How does a binder grip a surface crowded with negative charge? This site on a RidA family protein centres on a helix rich in aspartate and glutamate, with an exposed isoleucine and a few basic residues nearby. Carboxylates are costly to pull out of water, so a binder that covers them must offer polar partners in return.

The target sequence is: MIERQQTKQRMSRIVKHNGTIYLCGQVCADATKDITEQTQTMLDKVDELLIEAGSSRTSILSATIYVKSMAEHFAAMNAVWDAWIPEGHAPARACVEASMAREALLVEISVIAAEN

The starting design, an 89-residue minibinder, is: SNYDNYSEEEAEAFSFEELAELVRAAAGEGNAQQAYMAARIFLEKAEELREQGEDVSSLRPFLELIYEELKKLGKRFGMAFRRIEELLR

In silico complex, binder last:
Amino acid sequence: MIERQQTKQRMSRIVKHNGTIYLCGQVCADATKDITEQTQTMLDKVDELLIEAGSSRTSILSATIYVKSMAEHFAAMNAVWDAWIPEGHAPARACVEASMAREALLVEISVIAAEN
Amino acid sequence: SNYDNYSEEEAEAFSFEELAELVRAAAGEGNAQQAYMAARIFLEKAEELREQGEDVSSLRPFLELIYEELKKLGKRFGMAFRRIEELLR
């Protein structure tokens, strides 16, 4: 019933139940980079998890985006996001300010998707 | 659907050669899920060996094959390509 992929001690990167896919929170590949690059590599990682889970950008149901600073990061993050989302397939989205696990992290995303 | 040729647990037991062959076979069928899973497991194992100080240069032909097979699928494997390039340096 519940399928788990890439399961580690503290979390699974992919959890599937009844046609719904839950991805663990994703952050950038290199936290020394600016908000634009942090957002791009974060979304590249989402792409790969979606592929492994049997989903796609057009099947994302919900996205919660956390930014370190709304004033500093929101516009540049959105520029990357808007280019990444397929036309007509924007998910239910929230974007909020939060402190993340490491000081250098500027953005994180939590994604829920449907199986293709 | 739960159509998988191999489970993650089965693939984790494969040799580097077997994983590279799974990437090639799955990519040839257009099976991006299986191709990426096999490539991911290959890369994780190779990165662990290098982190432990082992020489991974013998893996070069497999890494080059994986790169080309994933490229043919036309999916967004940007992080996998970056990881392969880093192992080939």

Every structure and binding outcome here is computed, and none is measured. Each round makes replacements in the parent, meaning the best design so far.

At the start, the backbone of binder Gly78, Met79 and Ala80, which open helix 5, hydrogen-bonds to target Glu48. From binder helix 3, Tyr36 bonds to that same glutamate, while Gln33 and Arg40 engage target Glu52.

## Round 1

What does Gln33Arg + Glu47Arg + Met79Arg do to complex formation?

It is predicted to be strongly disfavoured. In the parent, Gln33 bonds to the backbone of target Glu52, Met79 lies against target Ala29, Asp44, Lys45 and Glu48, and Glu47 makes no lasting contact. The variant cannot be placed reliably. Arginine may suit the methionine's snug position poorly, but the three effects cannot be separated.

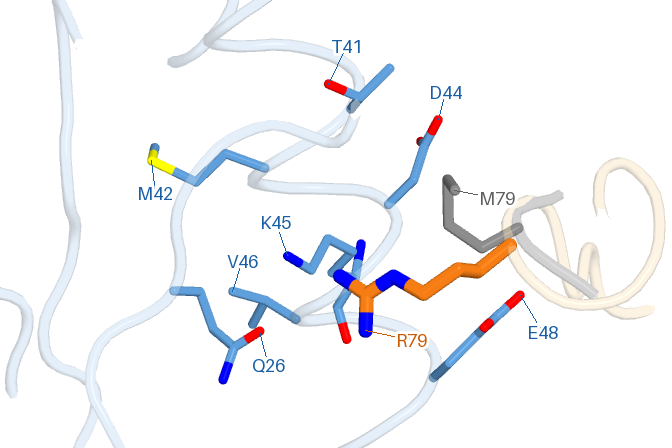
Met79Arg overlaid on the parent's pose, with the old side chain gray, the new one orange, and target residues including Asp44, Lys45 and Glu48 blue. Here and below, any dashes link polar atoms that lie close in one sampled model; some don't hold up in repeat predictions, and the text doesn't count them.

## Round 2

Does Glu8Leu raise, lower or preserve binding?

It lowers predicted binding sharply. Binder Glu8, in helix 1, hydrogen-bonds to the backbone of target Gln6, despite sitting near the like-charged target Glu52. Leucine holds no contact, and the binder shifts, leaning more on target Ile51. The polar link apparently matters more than any relief from repulsion.

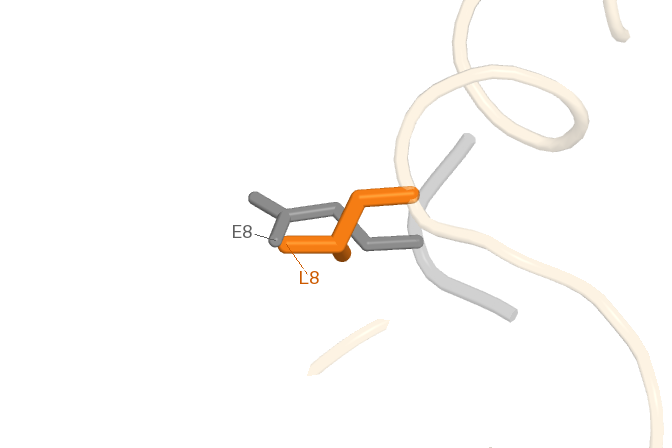
Glu8Leu, with the parent overlaid on the new pose and no target residue near enough to draw.

## Round 3

How would affinity compare with Tyr36Lys + Gly78Asp + Ala80Tyr?

It is expected to be far lower, and no dependable pose emerges. All three original residues hydrogen-bond to target Glu48. Removing the phenol, adding a neighbouring negative charge and crowding the helix tip could each disturb that arrangement.

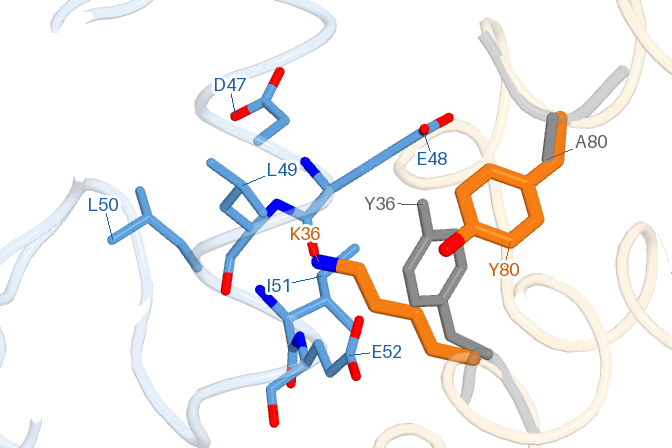
Tyr36Lys + Ala80Tyr overlaid on the parent's pose, beside target Asp47 through Glu52.

## Round 4

Would Gln33Asp + Tyr36Leu + Arg76Gly bind less well than the parent?

Yes, much less well by prediction, with no settled placement. Aspartate brings negative charge toward target Glu52, leucine cannot hydrogen-bond to target Glu48, and glycine removes a side chain resting on target Asp47 and Arg57. Any of these could contribute.

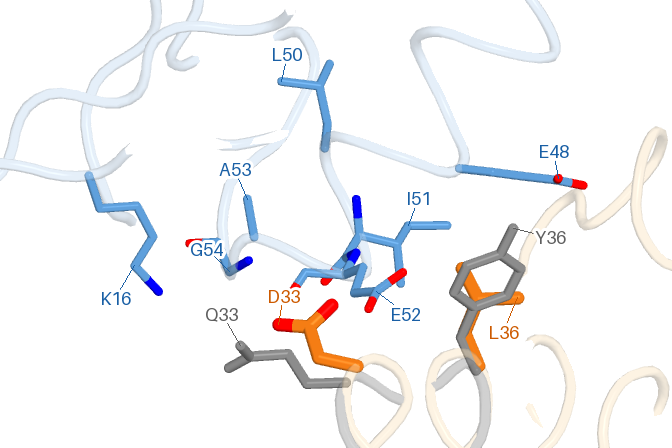
Gln33Asp + Tyr36Leu overlaid on the parent's pose, near target Glu48, Ile51, Glu52 and Gly54.

## Round 5

How does Arg76His affect complex formation?

Complex formation is predicted to be favoured. Arg76, in the binder loop before helix 5, touches target Asp47 and Arg57, putting two positive charges close together. Histidine keeps both contacts and is mostly neutral, which probably relieves the repulsion. This variant becomes the parent.

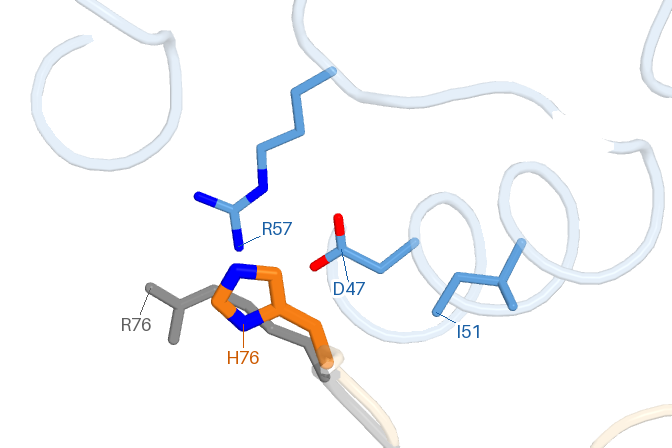
Arg76His beside target Asp47, Ile51 and Arg57.

## Round 6

Consider Gln33Arg: is binding raised, lowered or preserved?

Modelled binding is lowered. Arginine keeps the hydrogen bond to the backbone of target Glu52, but gives up contact with target Gly54 and approaches target Lys16. Even on an acidic surface, an added positive charge can meet another, which may explain the loss.

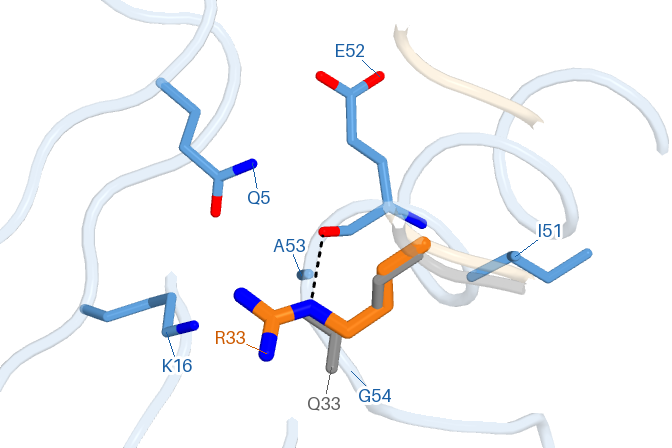
Gln33Arg near target Lys16, Glu52 and Gly54.

## Round 7

Imagine the parent with Met37Arg + Leu65Arg + Phe77Ala: how does its affinity compare?

Computed affinity is far lower. Binder Met37 rests on target Glu52 and loop residue Phe77 on target Ile51, whereas their replacements only graze the target. Position 65, in helix 4, stays out of contact. Binder Arg83 gains a salt bridge to target Glu48, but Tyr36 lets go of that residue. Lost nonpolar packing is a plausible cause, though no replacement is isolated.

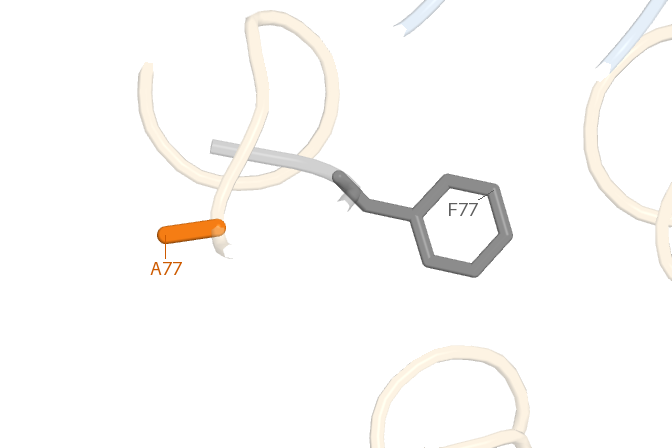
Phe77Ala, with the parent overlaid on the new pose and no target residue close enough to show.

## Round 8

Would Arg40Tyr bind less well than the parent?

Yes, it is predicted to bind far less well. Binder Arg40 forms a salt bridge with target Glu52 and lies against target Gln6. With tyrosine, no trustworthy pose is found. A neutral ring cannot replace that charge pair, which suggests that the salt bridge is an anchor.

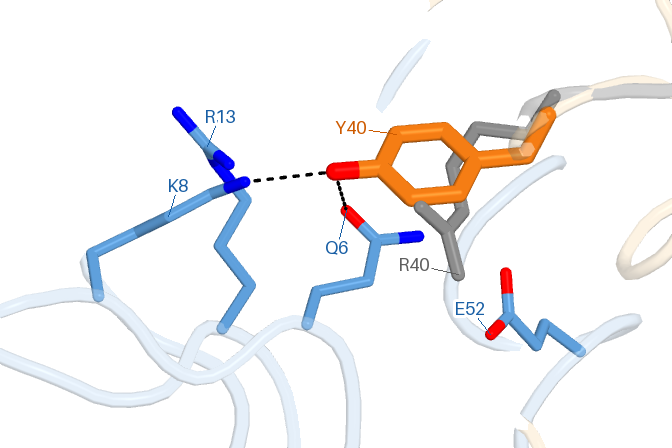
Arg40Tyr with target Gln6, Lys8, Arg13 and Glu52.

## Round 9

What follows for complex formation from Ala26Leu + Arg50Lys + His76Gly?

It is predicted to be heavily disfavoured. Binder positions 26 and 50 make no lasting contact before or after. Glycine merely brushes the surface where histidine rests on target Asp47 and Arg57, and binder Gly78 loses its bond to target Glu48. A looser loop may be responsible, although the other replacements could act through the fold.

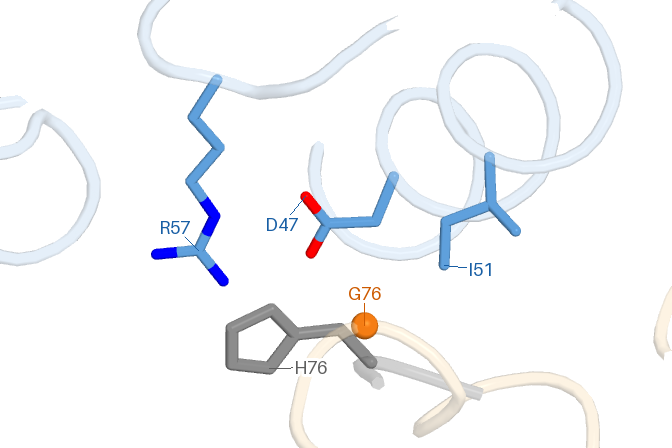
His76Gly beside target Asp47, Ile51 and Arg57.

## Round 10

Does Asp4Arg + Ala27Ser + Glu44Asp raise, lower or preserve binding?

It raises predicted binding, and all three replacements enter the parent. Binder Glu44, in helix 3, grazes target Gln6, while the shorter aspartate does not. Position 4 in a loop and position 27 in helix 2 remain out of steady contact. The contacts do not explain this gain.

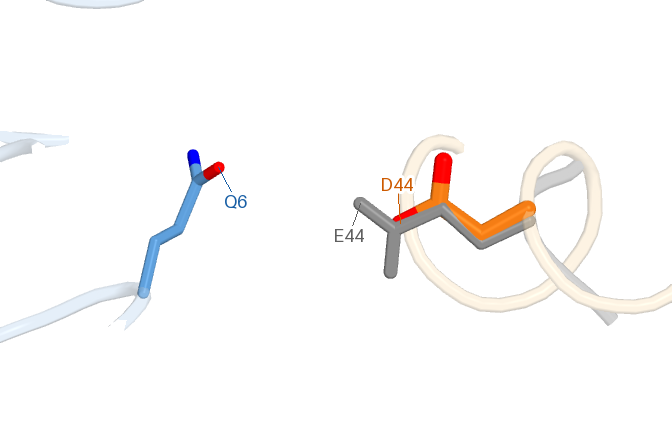
Glu44Asp near target Gln6.

## Round 11

How would a version carrying Gln34Tyr + His76Gly + Phe77Leu compare in affinity?

Its expected affinity is lower. Binder position 34 stays off the target, glycine drops the histidine's contacts, and leucine meets target Asp47 instead of Ile51. Binder Tyr36 and Gly78 both lose hydrogen bonds to target Glu48. A new salt bridge from binder Arg82 to target Asp44 seems insufficient compensation.

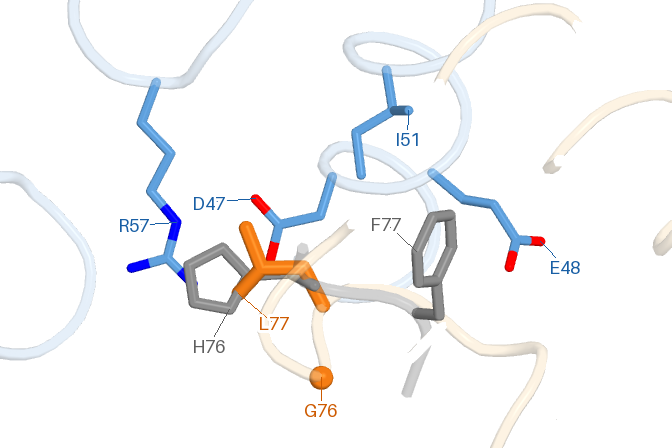
His76Gly + Phe77Leu with target Asp47, Glu48, Ile51 and Arg57.

## Round 12

Would Glu8Thr + Gln33Tyr + His76Lys weaken binding?

Yes, greatly, according to the prediction. Threonine loses target Gln5 and Gln6, tyrosine trades the bond to target Glu52's backbone for packing, and lysine touches target Asp47 and Ile51 but leaves Arg57. The binder moves, and Gly78 and Met79 lose their bonds to target Glu48. The loss of several polar links together probably matters.

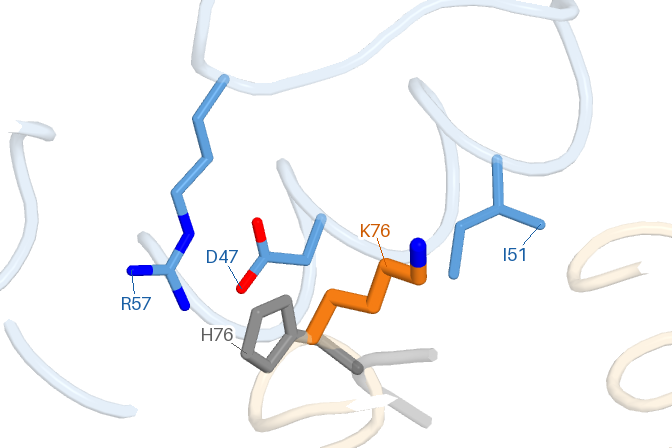
His76Lys near target Asp47, Ile51 and Arg57.

## Round 13

What is the effect of Ala80Phe on complex formation?

Complex formation is computed to be strongly disfavoured. Phenylalanine keeps the backbone bond to target Glu48 and adds packing against it, yet binder Tyr36 and Gly78 lose their bonds to that glutamate. The bulky ring appears to disrupt a polar network worth more than the added contact.

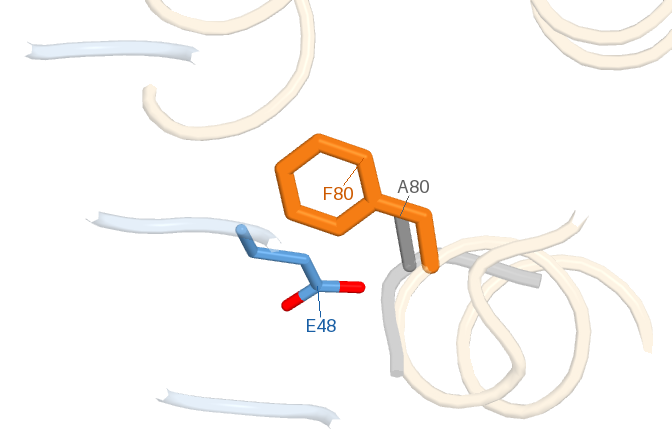
Ala80Phe beside target Glu48.

## Round 14

Consider Ala32Ser + Tyr36Phe + Arg82Thr: does binding rise, fall or hold?

Predicted binding falls. Binder position 32 skims target Ile51 either way. Phenylalanine still covers target Glu48 and Glu52, and adds Ile51, but lacks the hydroxyl that bonds to Glu48. Threonine loses the salt bridge to target Glu37, and binder Gly78 loses its hydrogen bond too. These polar losses may share the blame.

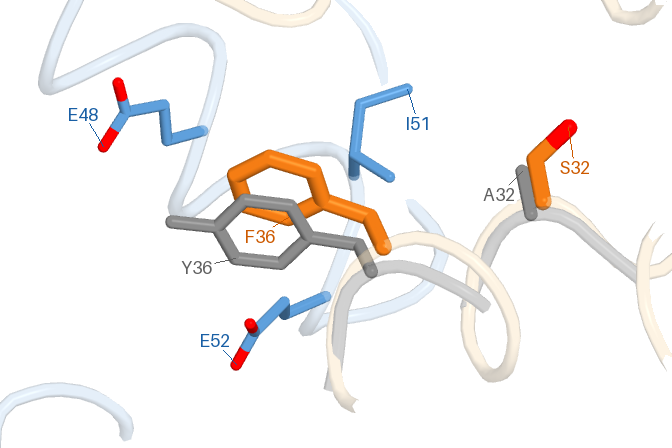
Ala32Ser + Tyr36Phe with target Glu48, Ile51 and Glu52.

## Round 15

If the binder differed only by Gln33Asn + Tyr36Lys + His76Lys, how would affinity compare?

Modelled affinity is much lower, with no reliable placement. Asparagine shortens the reach toward target Glu52, Lys36 removes the ring lying over target Glu48, and Lys76 restores a positive charge to the loop facing target Arg57. Adding lysines against an acidic surface does not seem to substitute for fit.

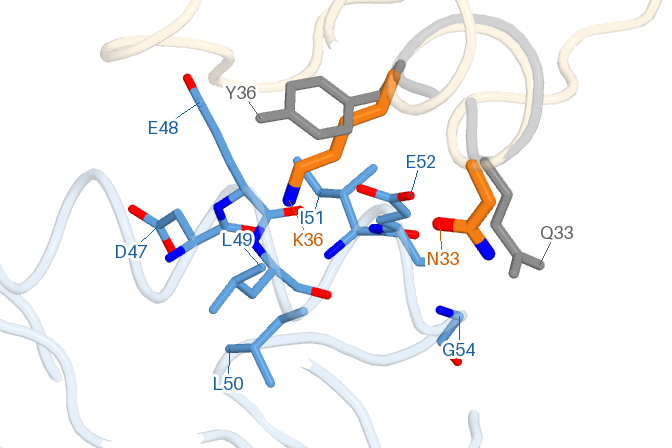
Gln33Asn + Tyr36Lys overlaid on the parent's pose, near target Glu48, Ile51, Glu52 and Gly54.

## Round 16

Would Gln33Leu + His76Tyr + Gly78Asn bind less well than the parent?

Yes, far less well in the model. Tyrosine preserves the contacts with target Asp47 and Arg57. Leucine touches target Glu52 without bonding to it, and asparagine bonds to target Asp44 while the backbone link to Glu48 disappears. The two lost hydrogen bonds are likely contributors, though neither is tested alone.

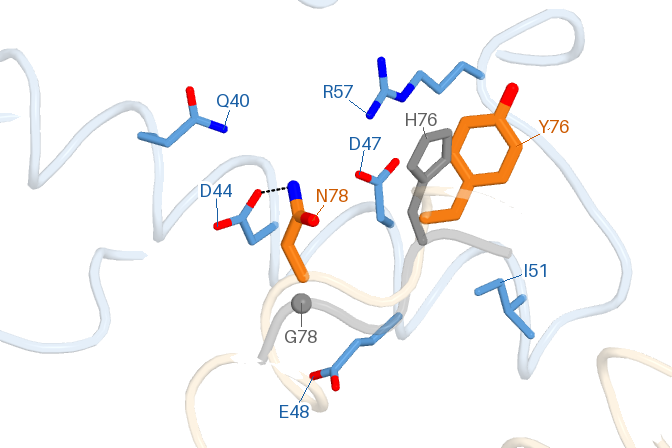
His76Tyr + Gly78Asn near target Asp44, Asp47, Glu48 and Arg57.

## Round 17

What does Arg4Tyr + Gln52Arg + Leu73Gln mean for complex formation?

It is predicted to be disfavoured. These binder positions, in a loop, helix 3 and helix 4 respectively, make no lasting target contact in either design. The contacts therefore leave this result unexplained.

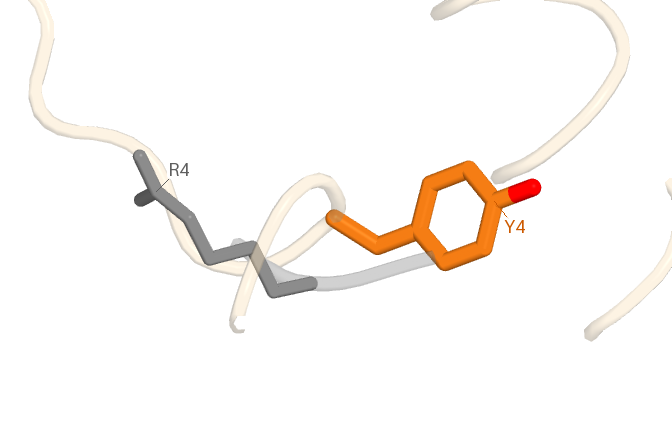
Arg4Tyr, with no target residue near enough to draw.

## What does this target want?

The best design comes from round 10 and carries Asp4Arg + Ala27Ser + Glu44Asp + Arg76His. It is predicted to bind far better than the start, with a confidently modelled interface.

Its sequence is: SNYRNYSEEEAEAFSFEELAELVRAASGEGNAQQAYMAARIFLDKAEELREQGEDVSSLRPFLELIYEELKKLGKHFGMAFRRIEELLR

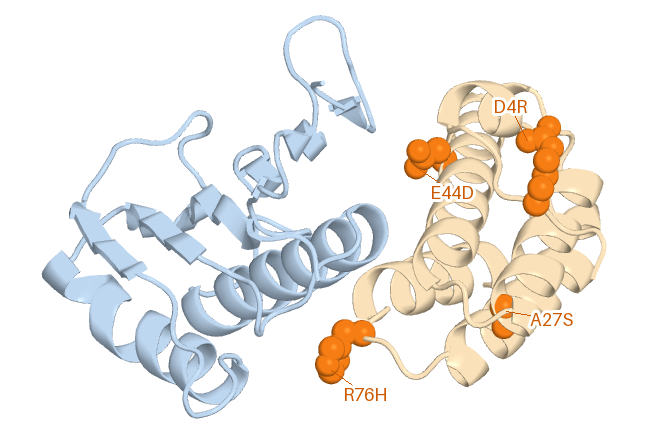
The final complex, with the target pale blue, the binder pale orange and side chains that differ from the start as orange spheres.

The predictions favour a binder that surrounds target Glu48 with hydrogen-bond donors: the hydroxyl of Tyr36 and the backbone of Gly78, Met79 and Ala80. Small residues at 78 and 80 appear to leave room for this, while methionine supplies packing. Target Glu52 is best served by a salt bridge from Arg40 and a bond to its backbone from neutral Gln33, with binder Glu8 holding the backbone of target Gln6.

At binder position 76, the predictions prefer histidine to arginine beside target Arg57. They are also consistent with keeping Phe77 on target Ile51 and Arg82 paired with target Glu37, although neither is replaced alone. They argue against positive charges near target Lys16 or Arg57, bulk at the start of helix 5, and trading a well-placed polar bond for extra nonpolar contact.